Engineer: The target is a bacterial transposase, possibly just one domain of it: MIRIDAMWLATEAVDMRAGPGRLLALVVAVFGAAQAHHGYIFANARGTRLKLLVNDGFGVWCAARRLHQGRFLWTAQTAANGVALTQPQFDALIIGLPWARLEEMQRIAYV

The starting design is a 66-residue minibinder: DNSRIPLPFEIEEKPNEIIYRGISKEEVEEYKRFFQEILDKLGFPLIEVVIREEGDTSQLVLRPKQ

Backbone model:
């Protein structure tokens, strides 16, 4: 059973050929640590592949995801090494919805 | 083999809408339902999912409700 208490999205693309060890090294470089029960999310530049790395306190899981259609939409944030995701934001990300733009679009509808 | 697997549908990001292009007409209704269910779950009821026809394929358009 994998419990994930927090999810972090890396804002820079990564080579999807990287194995779990290299991804773990990237987690430490980008986020400072691979905290227990935290998930760390990386994608390639095209947004066609996503990897999730989770430290469960006993070991490291790495999952790869590819959509049948569409792509993962990535934020172009300028300030942070990574972005914390809520569960709804993660759910939107993994199916190719514009998770970072949903609040803006909602606010525009109120105008 | 690299004999051209169809690429994922194209996504256009515009200031007021996101367009998912090149969706088969057979699949587009299922995608619309699924996106709408997720948007509802996320608390964004004022974002609509609209189907547009584009020749032999369809588009899904996410935009603020008009």
């Amino acid at each position: 059973m994998i419990r994930i208490d927090a999810m972090w999205l890396a804002t820079e693309a990564v080579d999807m050929r990287a194995g779990p060890g290299r991804l773990l090294a990237l987690v430490v470089a980008v986020f400072g640590a691979a905290q227990a029960h935290h998930g760390y999310i990386f994608a390639n530049a095209r947004g066609t592949r996503l990897k999730l790395l989770v430290n469960d306190g006993f070991g490291v899981w790495c999952a790869a995801r590819r959509l049948h259609q569409g792509r993962f939409l990535w934020t172009a944030q300028t300030a942070a090494n990574g972005v914390a995701l809520t569960q709804p934001q993660f759910d939107a990300l993994i199916i190719g919805l514009p998770w970072a733009r949903l609040e803006e679009m909602q606010r525009i509808a109120y105008v | 083999d690299n004999s051209r697997i169809p690429l994922p549908f194209e996504i256009e990001e515009k200031p007021n809408e996101i367009i998912y292009r090149g969706i088969s007409k057979e699949e587009v209704e299922e995608y619309k339902r699924f996106f709408q269910e997720i948007l509802d779950k996320l608390g964004f009821p004022l974002i609509e999912v609209v189907i547009r026809e584009e020749g032999d394929t369809s588009q899904l358009v996410l935009r603020p409700k008009q």

Where do they meet?

Analyst: The site spans the target's loop from H68 to L73 and a mostly helical stretch from P88 to Y110. The binder's first helix lies against target P88, I95, L97 and L102, while its strands and loops reach R71, R101 and Q106. The structures are predictions, and every outcome is computed from them rather than measured.

Engineer: What does the mutant F9M+K14N do?

Analyst: It ranks higher than the start, so both swaps carry forward. Binder M9 keeps phenylalanine's contact with target G70 but leaves Q69. Binder position 14 hydrogen-bonds to target R101 through its backbone either way. Removing a positive charge near that arginine may help, though neither swap is tested alone.

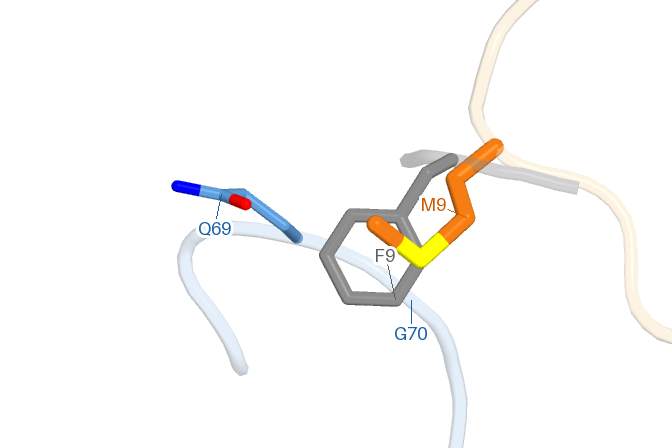
F9M beside target Q69 and G70, with the old side chain gray, the new one orange and target residues blue. The close-ups each come from a single predicted structure, whose polar contacts are dashed; the text follows the consensus of the predictions, so the two can differ.

Engineer: And I11S+Y31V?

Analyst: That ranks lower than the best design so far. Serine gives up isoleucine's packing against target R71 and L73, and valine only grazes target Q69, where tyrosine rests. Binder L7 and P8 move against target R71, apparently without making up for the shorter side chains.

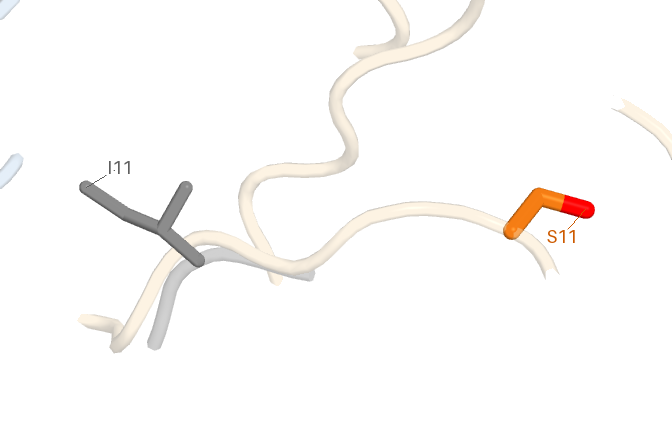
I11S, with the old binder laid onto the new pose and no target residue close enough to draw.

Engineer: How about E17Q+K65I?

Analyst: It is predicted to diminish binding, and no reliable pose emerges. Binder E17 only brushes target R101 and M105, as K65 does target A109, so the contacts offer little explanation.

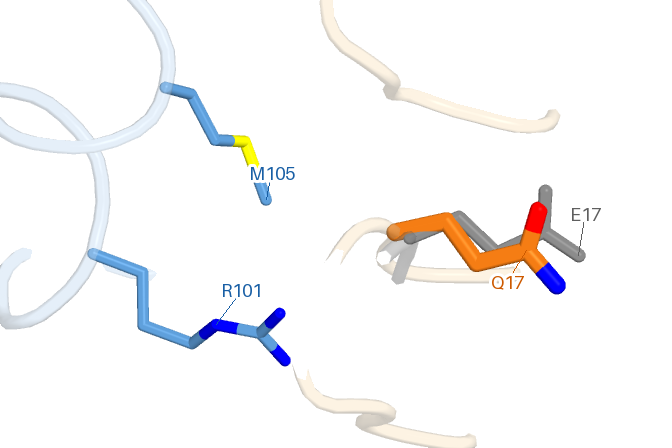
E17Q laid onto the earlier pose, near target R101 and M105.

Engineer: What about I11M+R63H?

Analyst: This mutant ranks lower. Methionine merely skims target L73 and G96, and histidine loses arginine's faint touch on target M105. Binder Y20 also loses its hydrogen bond to target G96. Branched isoleucine may brace the first strand better than flexible methionine.

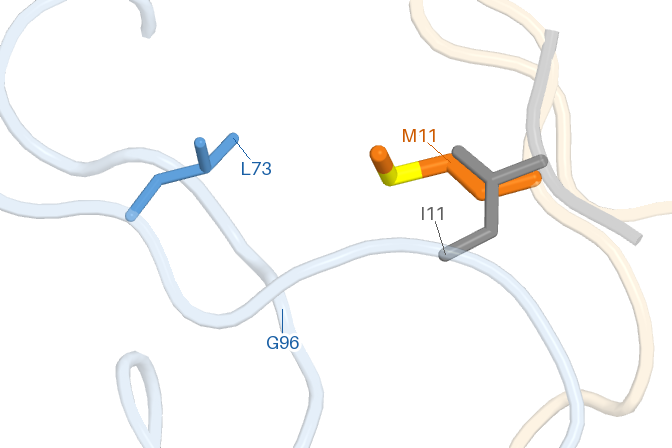
I11M near target L73 and G96, with the old binder laid onto the new pose.

Engineer: What happens with P8G+F44Y?

Analyst: The pair is predicted to boost binding and joins the best design so far. Binder loop residue Y44 retains the ring's packing on target L102, E103 and Q106, reaches P88 and hydrogen-bonds to E103. Binder G8 hardly meets target Q69, so the added hydroxyl is a plausible, though unisolated, cause.

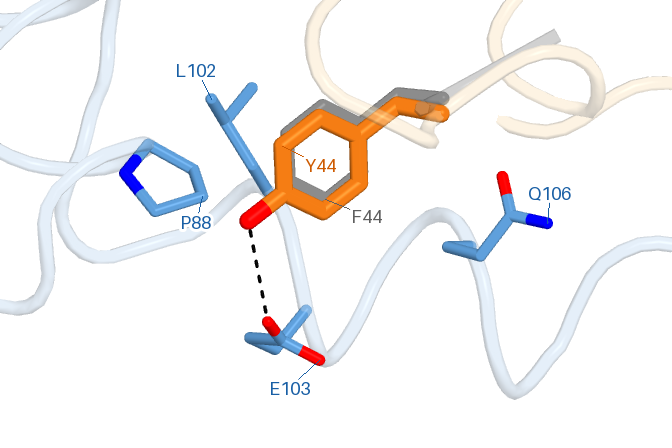
F44Y among target P88, L102, E103 and Q106.

Engineer: And P6S+Q66Y?

Analyst: It ranks far lower. Binder position 6 has no lasting contact either way, and tyrosine loses only glutamine's light touch on target Y110. Binder E27 even gains a hydrogen bond to target Q69, so the contacts leave the drop unexplained.

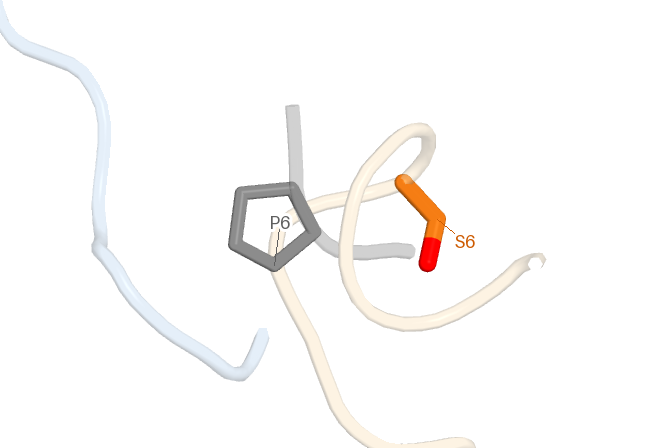
P6S, with the old binder laid onto the new pose and no target residue within drawing range.

Engineer: How does N14Y+L39T+K65E fare?

Analyst: Predicted binding diminishes sharply, with no dependable pose. Beforehand, binder N14 bonds to target R101, L39 sits against target L97 and L102, and K65 shares a backbone hydrogen bond with target Y110. Small, polar threonine may suit those leucines poorly, but any of the swaps could contribute.

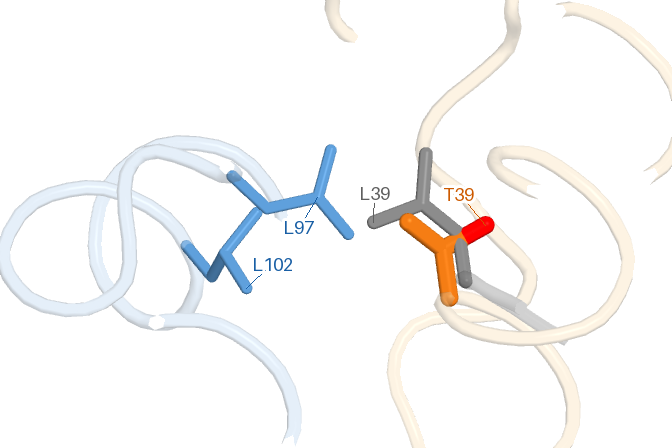
L39T beside target L97 and L102.

Engineer: What of Y44D+L46M?

Analyst: It ranks far lower and cannot be placed with confidence. Aspartate removes the ring lying on target L102 and would put a negative charge near E103, probably repelling it. Methionine simultaneously replaces the leucine against target Q106 and A109, so the effects cannot be separated.

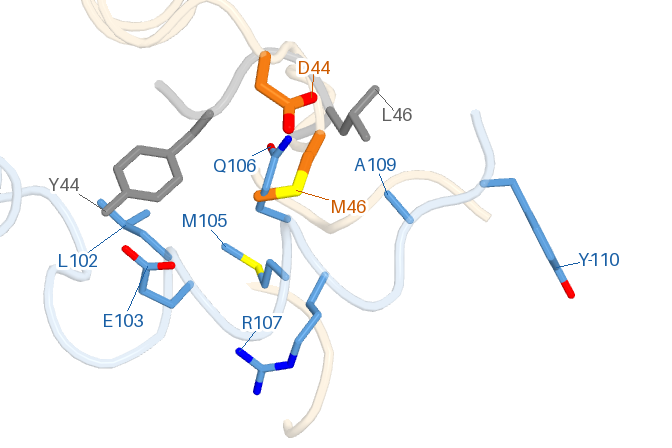
Y44D+L46M laid onto the earlier pose, near target L102, E103, Q106, A109 and Y110.

Engineer: And I18K+L42E?

Analyst: This is predicted to diminish binding greatly, and the pose is uncertain. Binder I18 normally rests on target P98 and R101, and binder L42 on target P88, D91 and A92. Both swaps could bring like charges together: lysine near the arginine, glutamate near the aspartate.

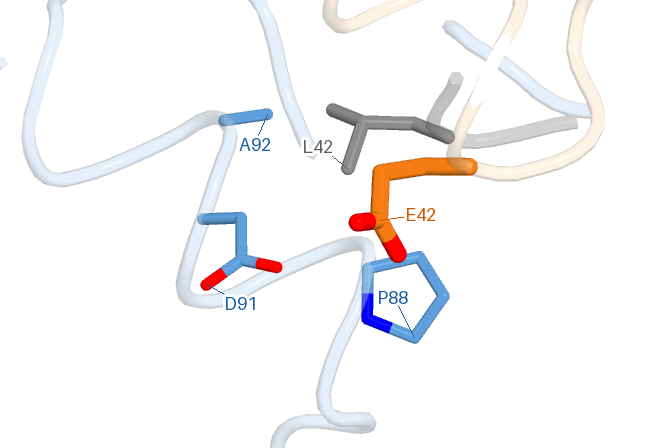
L42E beside target P88, D91 and A92.

Engineer: Where does L39I+L46N land?

Analyst: Lower in the ranking. Isoleucine leaves target L97 and scarcely reaches L102, suggesting that shape matters alongside hydrophobicity. Asparagine keeps the backbone bond to target Q106 but loses A109, and binder Y44 no longer bonds to target E103.

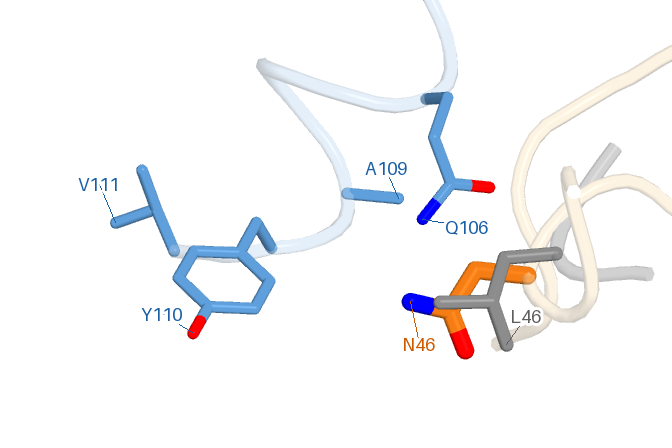
L46N with target Q106, A109, Y110 and V111.

Engineer: What does I38T+D40N do?

Analyst: It ranks higher, and both helix swaps are kept. Binder T38 touches target L97 as well as I95, while position 40 stays off the interface. Binder E27 and Y31 gain hydrogen bonds to target Q69, though Y44 leaves target P88. The helix may settle differently, through either swap.

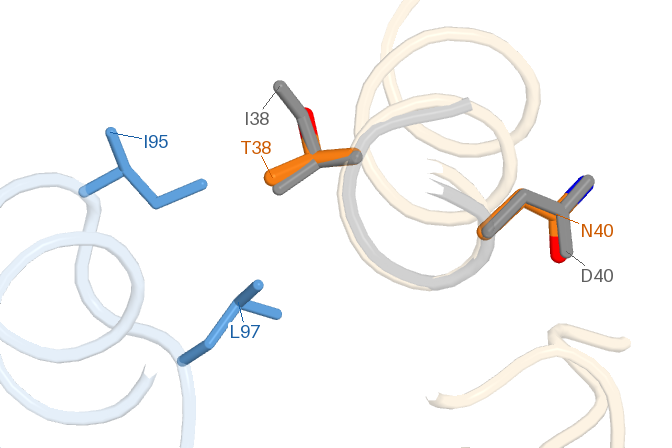
I38T+D40N with target I95 and L97.

Engineer: And M9L+L42V+K65M?

Analyst: That mutant ranks far lower. Binder positions 9 and 65 keep their contacts, but V42 loses target A92 while retaining P88 and D91. Valine is shorter and less suited to helices, which may explain part of the fall.

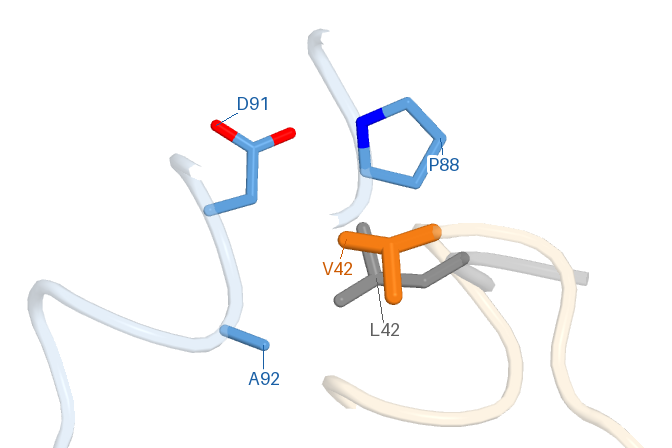
L42V next to target P88, D91 and A92.

Engineer: How about Y31R+L46F?

Analyst: Binding is expected to diminish. Arginine preserves tyrosine's packing and hydrogen bond with target Q69. Phenylalanine holds target Q106 and Y110 but loses A109, and binder T38 slips off target L97. The bulkier ring may fit less closely than leucine.

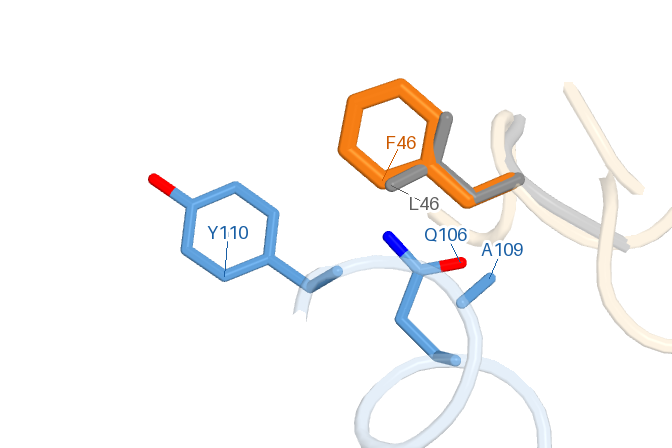
L46F beside target Q106, A109 and Y110.

Engineer: What comes of L7Y+P45N?

Analyst: It ranks lower. Binder position 7 trades a glancing contact with target R46 for one with H68, while N45 gains hydrogen bonds to target Q106. Those contacts don't explain the result, although losing proline might loosen the loop.

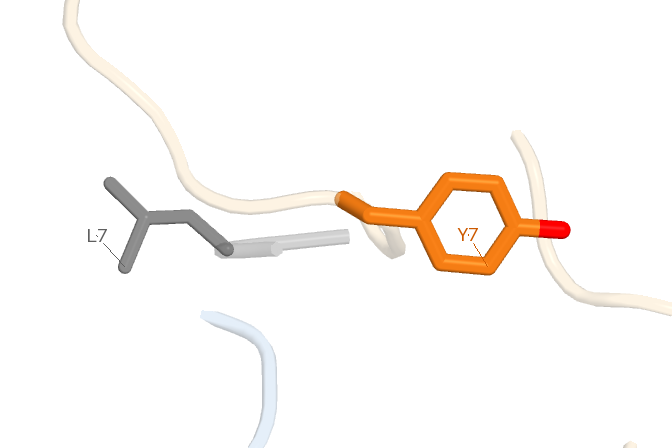
L7Y, with the old binder laid onto the new pose and no target residue near enough to show.

Engineer: And M9Y+E27F?

Analyst: These swaps are predicted to diminish binding substantially. Tyrosine gains a backbone bond to target R71 but leaves G70. Phenylalanine cannot reproduce glutamate's hydrogen bond to target Q69, and binder Y31 loses its own, which may be costly. Binder L42 also parts from target P88.

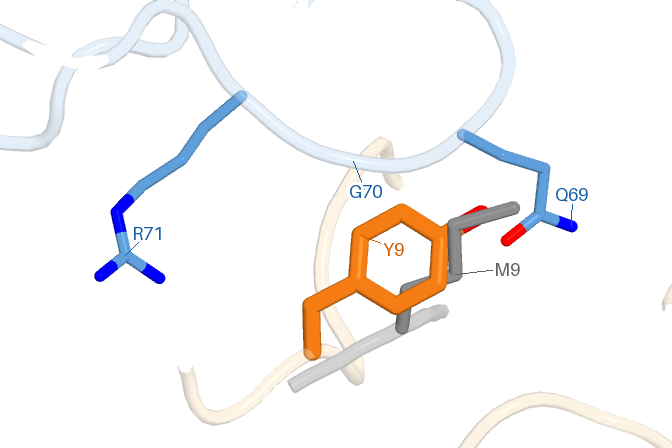
M9Y with target Q69, G70 and R71.

Engineer: What about I5P+I18V+E54D?

Analyst: It ranks higher and becomes the best design so far. Binder V18 preserves the packing on target P98 and R101, P5 drops a faint contact with target H68, and position 54 remains uninvolved. Binder T38 loses target L97, so the contacts don't account for the gain.

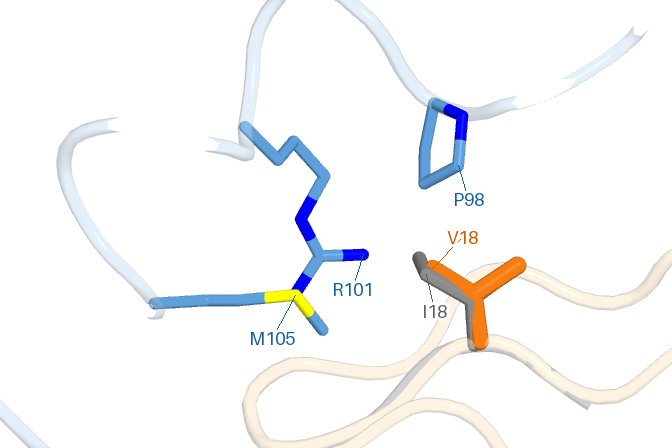
I18V near target P98, R101 and M105.

Engineer: How does M9Y+E13S+L42Q do?

Analyst: It ranks far lower. Binder Y9 keeps methionine's contacts, while S13 and Q42 gain hydrogen bonds to target R101 and D91, respectively. However, glutamine loses target A92, and binder I11 loses its backbone bond to target R71. The new polar contacts seem a poor exchange.

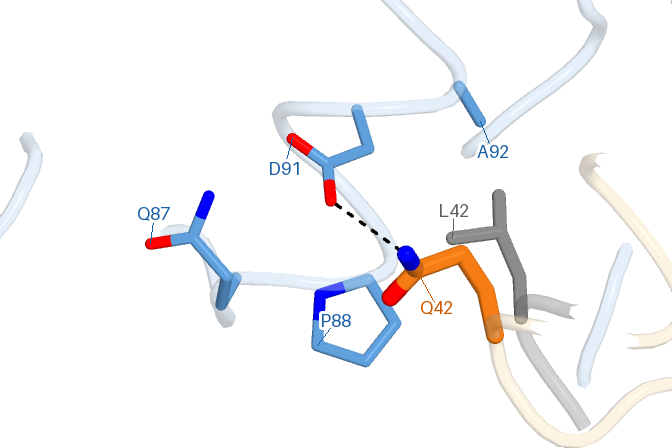
L42Q among target Q87, P88, D91 and A92.

Engineer: And I11W+F35V+L42R?

Analyst: Predicted binding diminishes steeply, with no trustworthy pose. The swaps add bulk where isoleucine meets target R71 and L73, remove the ring on target L97, and put a charge where leucine meets target P88 and A92. Any could disrupt the fit.

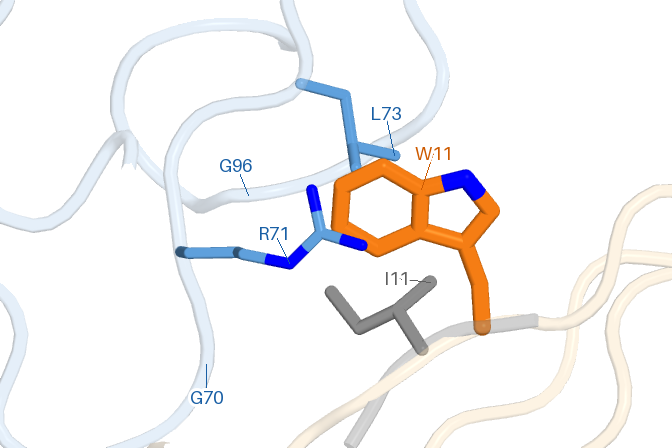
I11W laid onto the earlier pose, near target G70, R71, L73 and G96.

Engineer: Which design is best overall?

Analyst: The one carrying I5P+P8G+F9M+K14N+I18V+I38T+D40N+F44Y+E54D, which ranks far higher than the start and has a confidently predicted interface: DNSRPPLGMEIEENPNEVIYRGISKEEVEEYKRFFQETLNKLGYPLIEVVIREDGDTSQLVLRPKQ

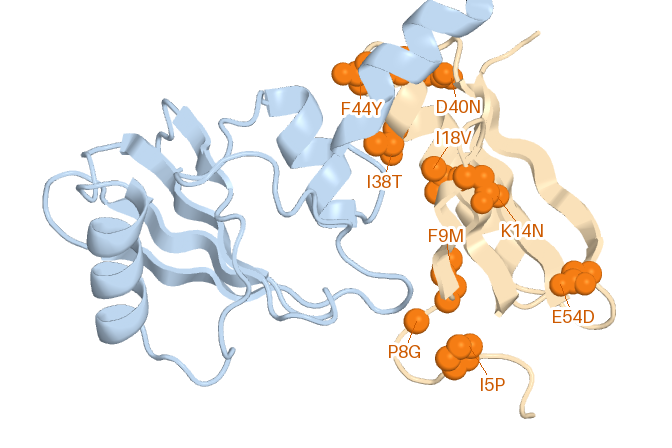
The final complex, with the target pale blue, the binder pale orange and side chains that differ from the start as orange spheres.

Engineer: What does this target want from a binder?

Analyst: The predictions favor closely fitted hydrophobic side chains, though grouped swaps make each preference an inference. That means binder I11 against target R71 and L73, binder L39 against target L97 and L102, binder L42 against target P88 and A92, and binder L46 against target Q106, A109 and Y110. Methionine suits binder position 9, and valine or isoleucine suits 18. Binder F34 and F35 cover target I95 and L97.

Around that packing, they favor hydrogen bonds from binder Y44 to target E103, from binder E27 and Y31 to target Q69, and from the binder's backbone to target R71, R101 and Q106. They disfavor like charges near target D91, R101 or E103, and polar or reshaped replacements at binder positions 11, 39, 42 and 46, even when a new hydrogen bond appears.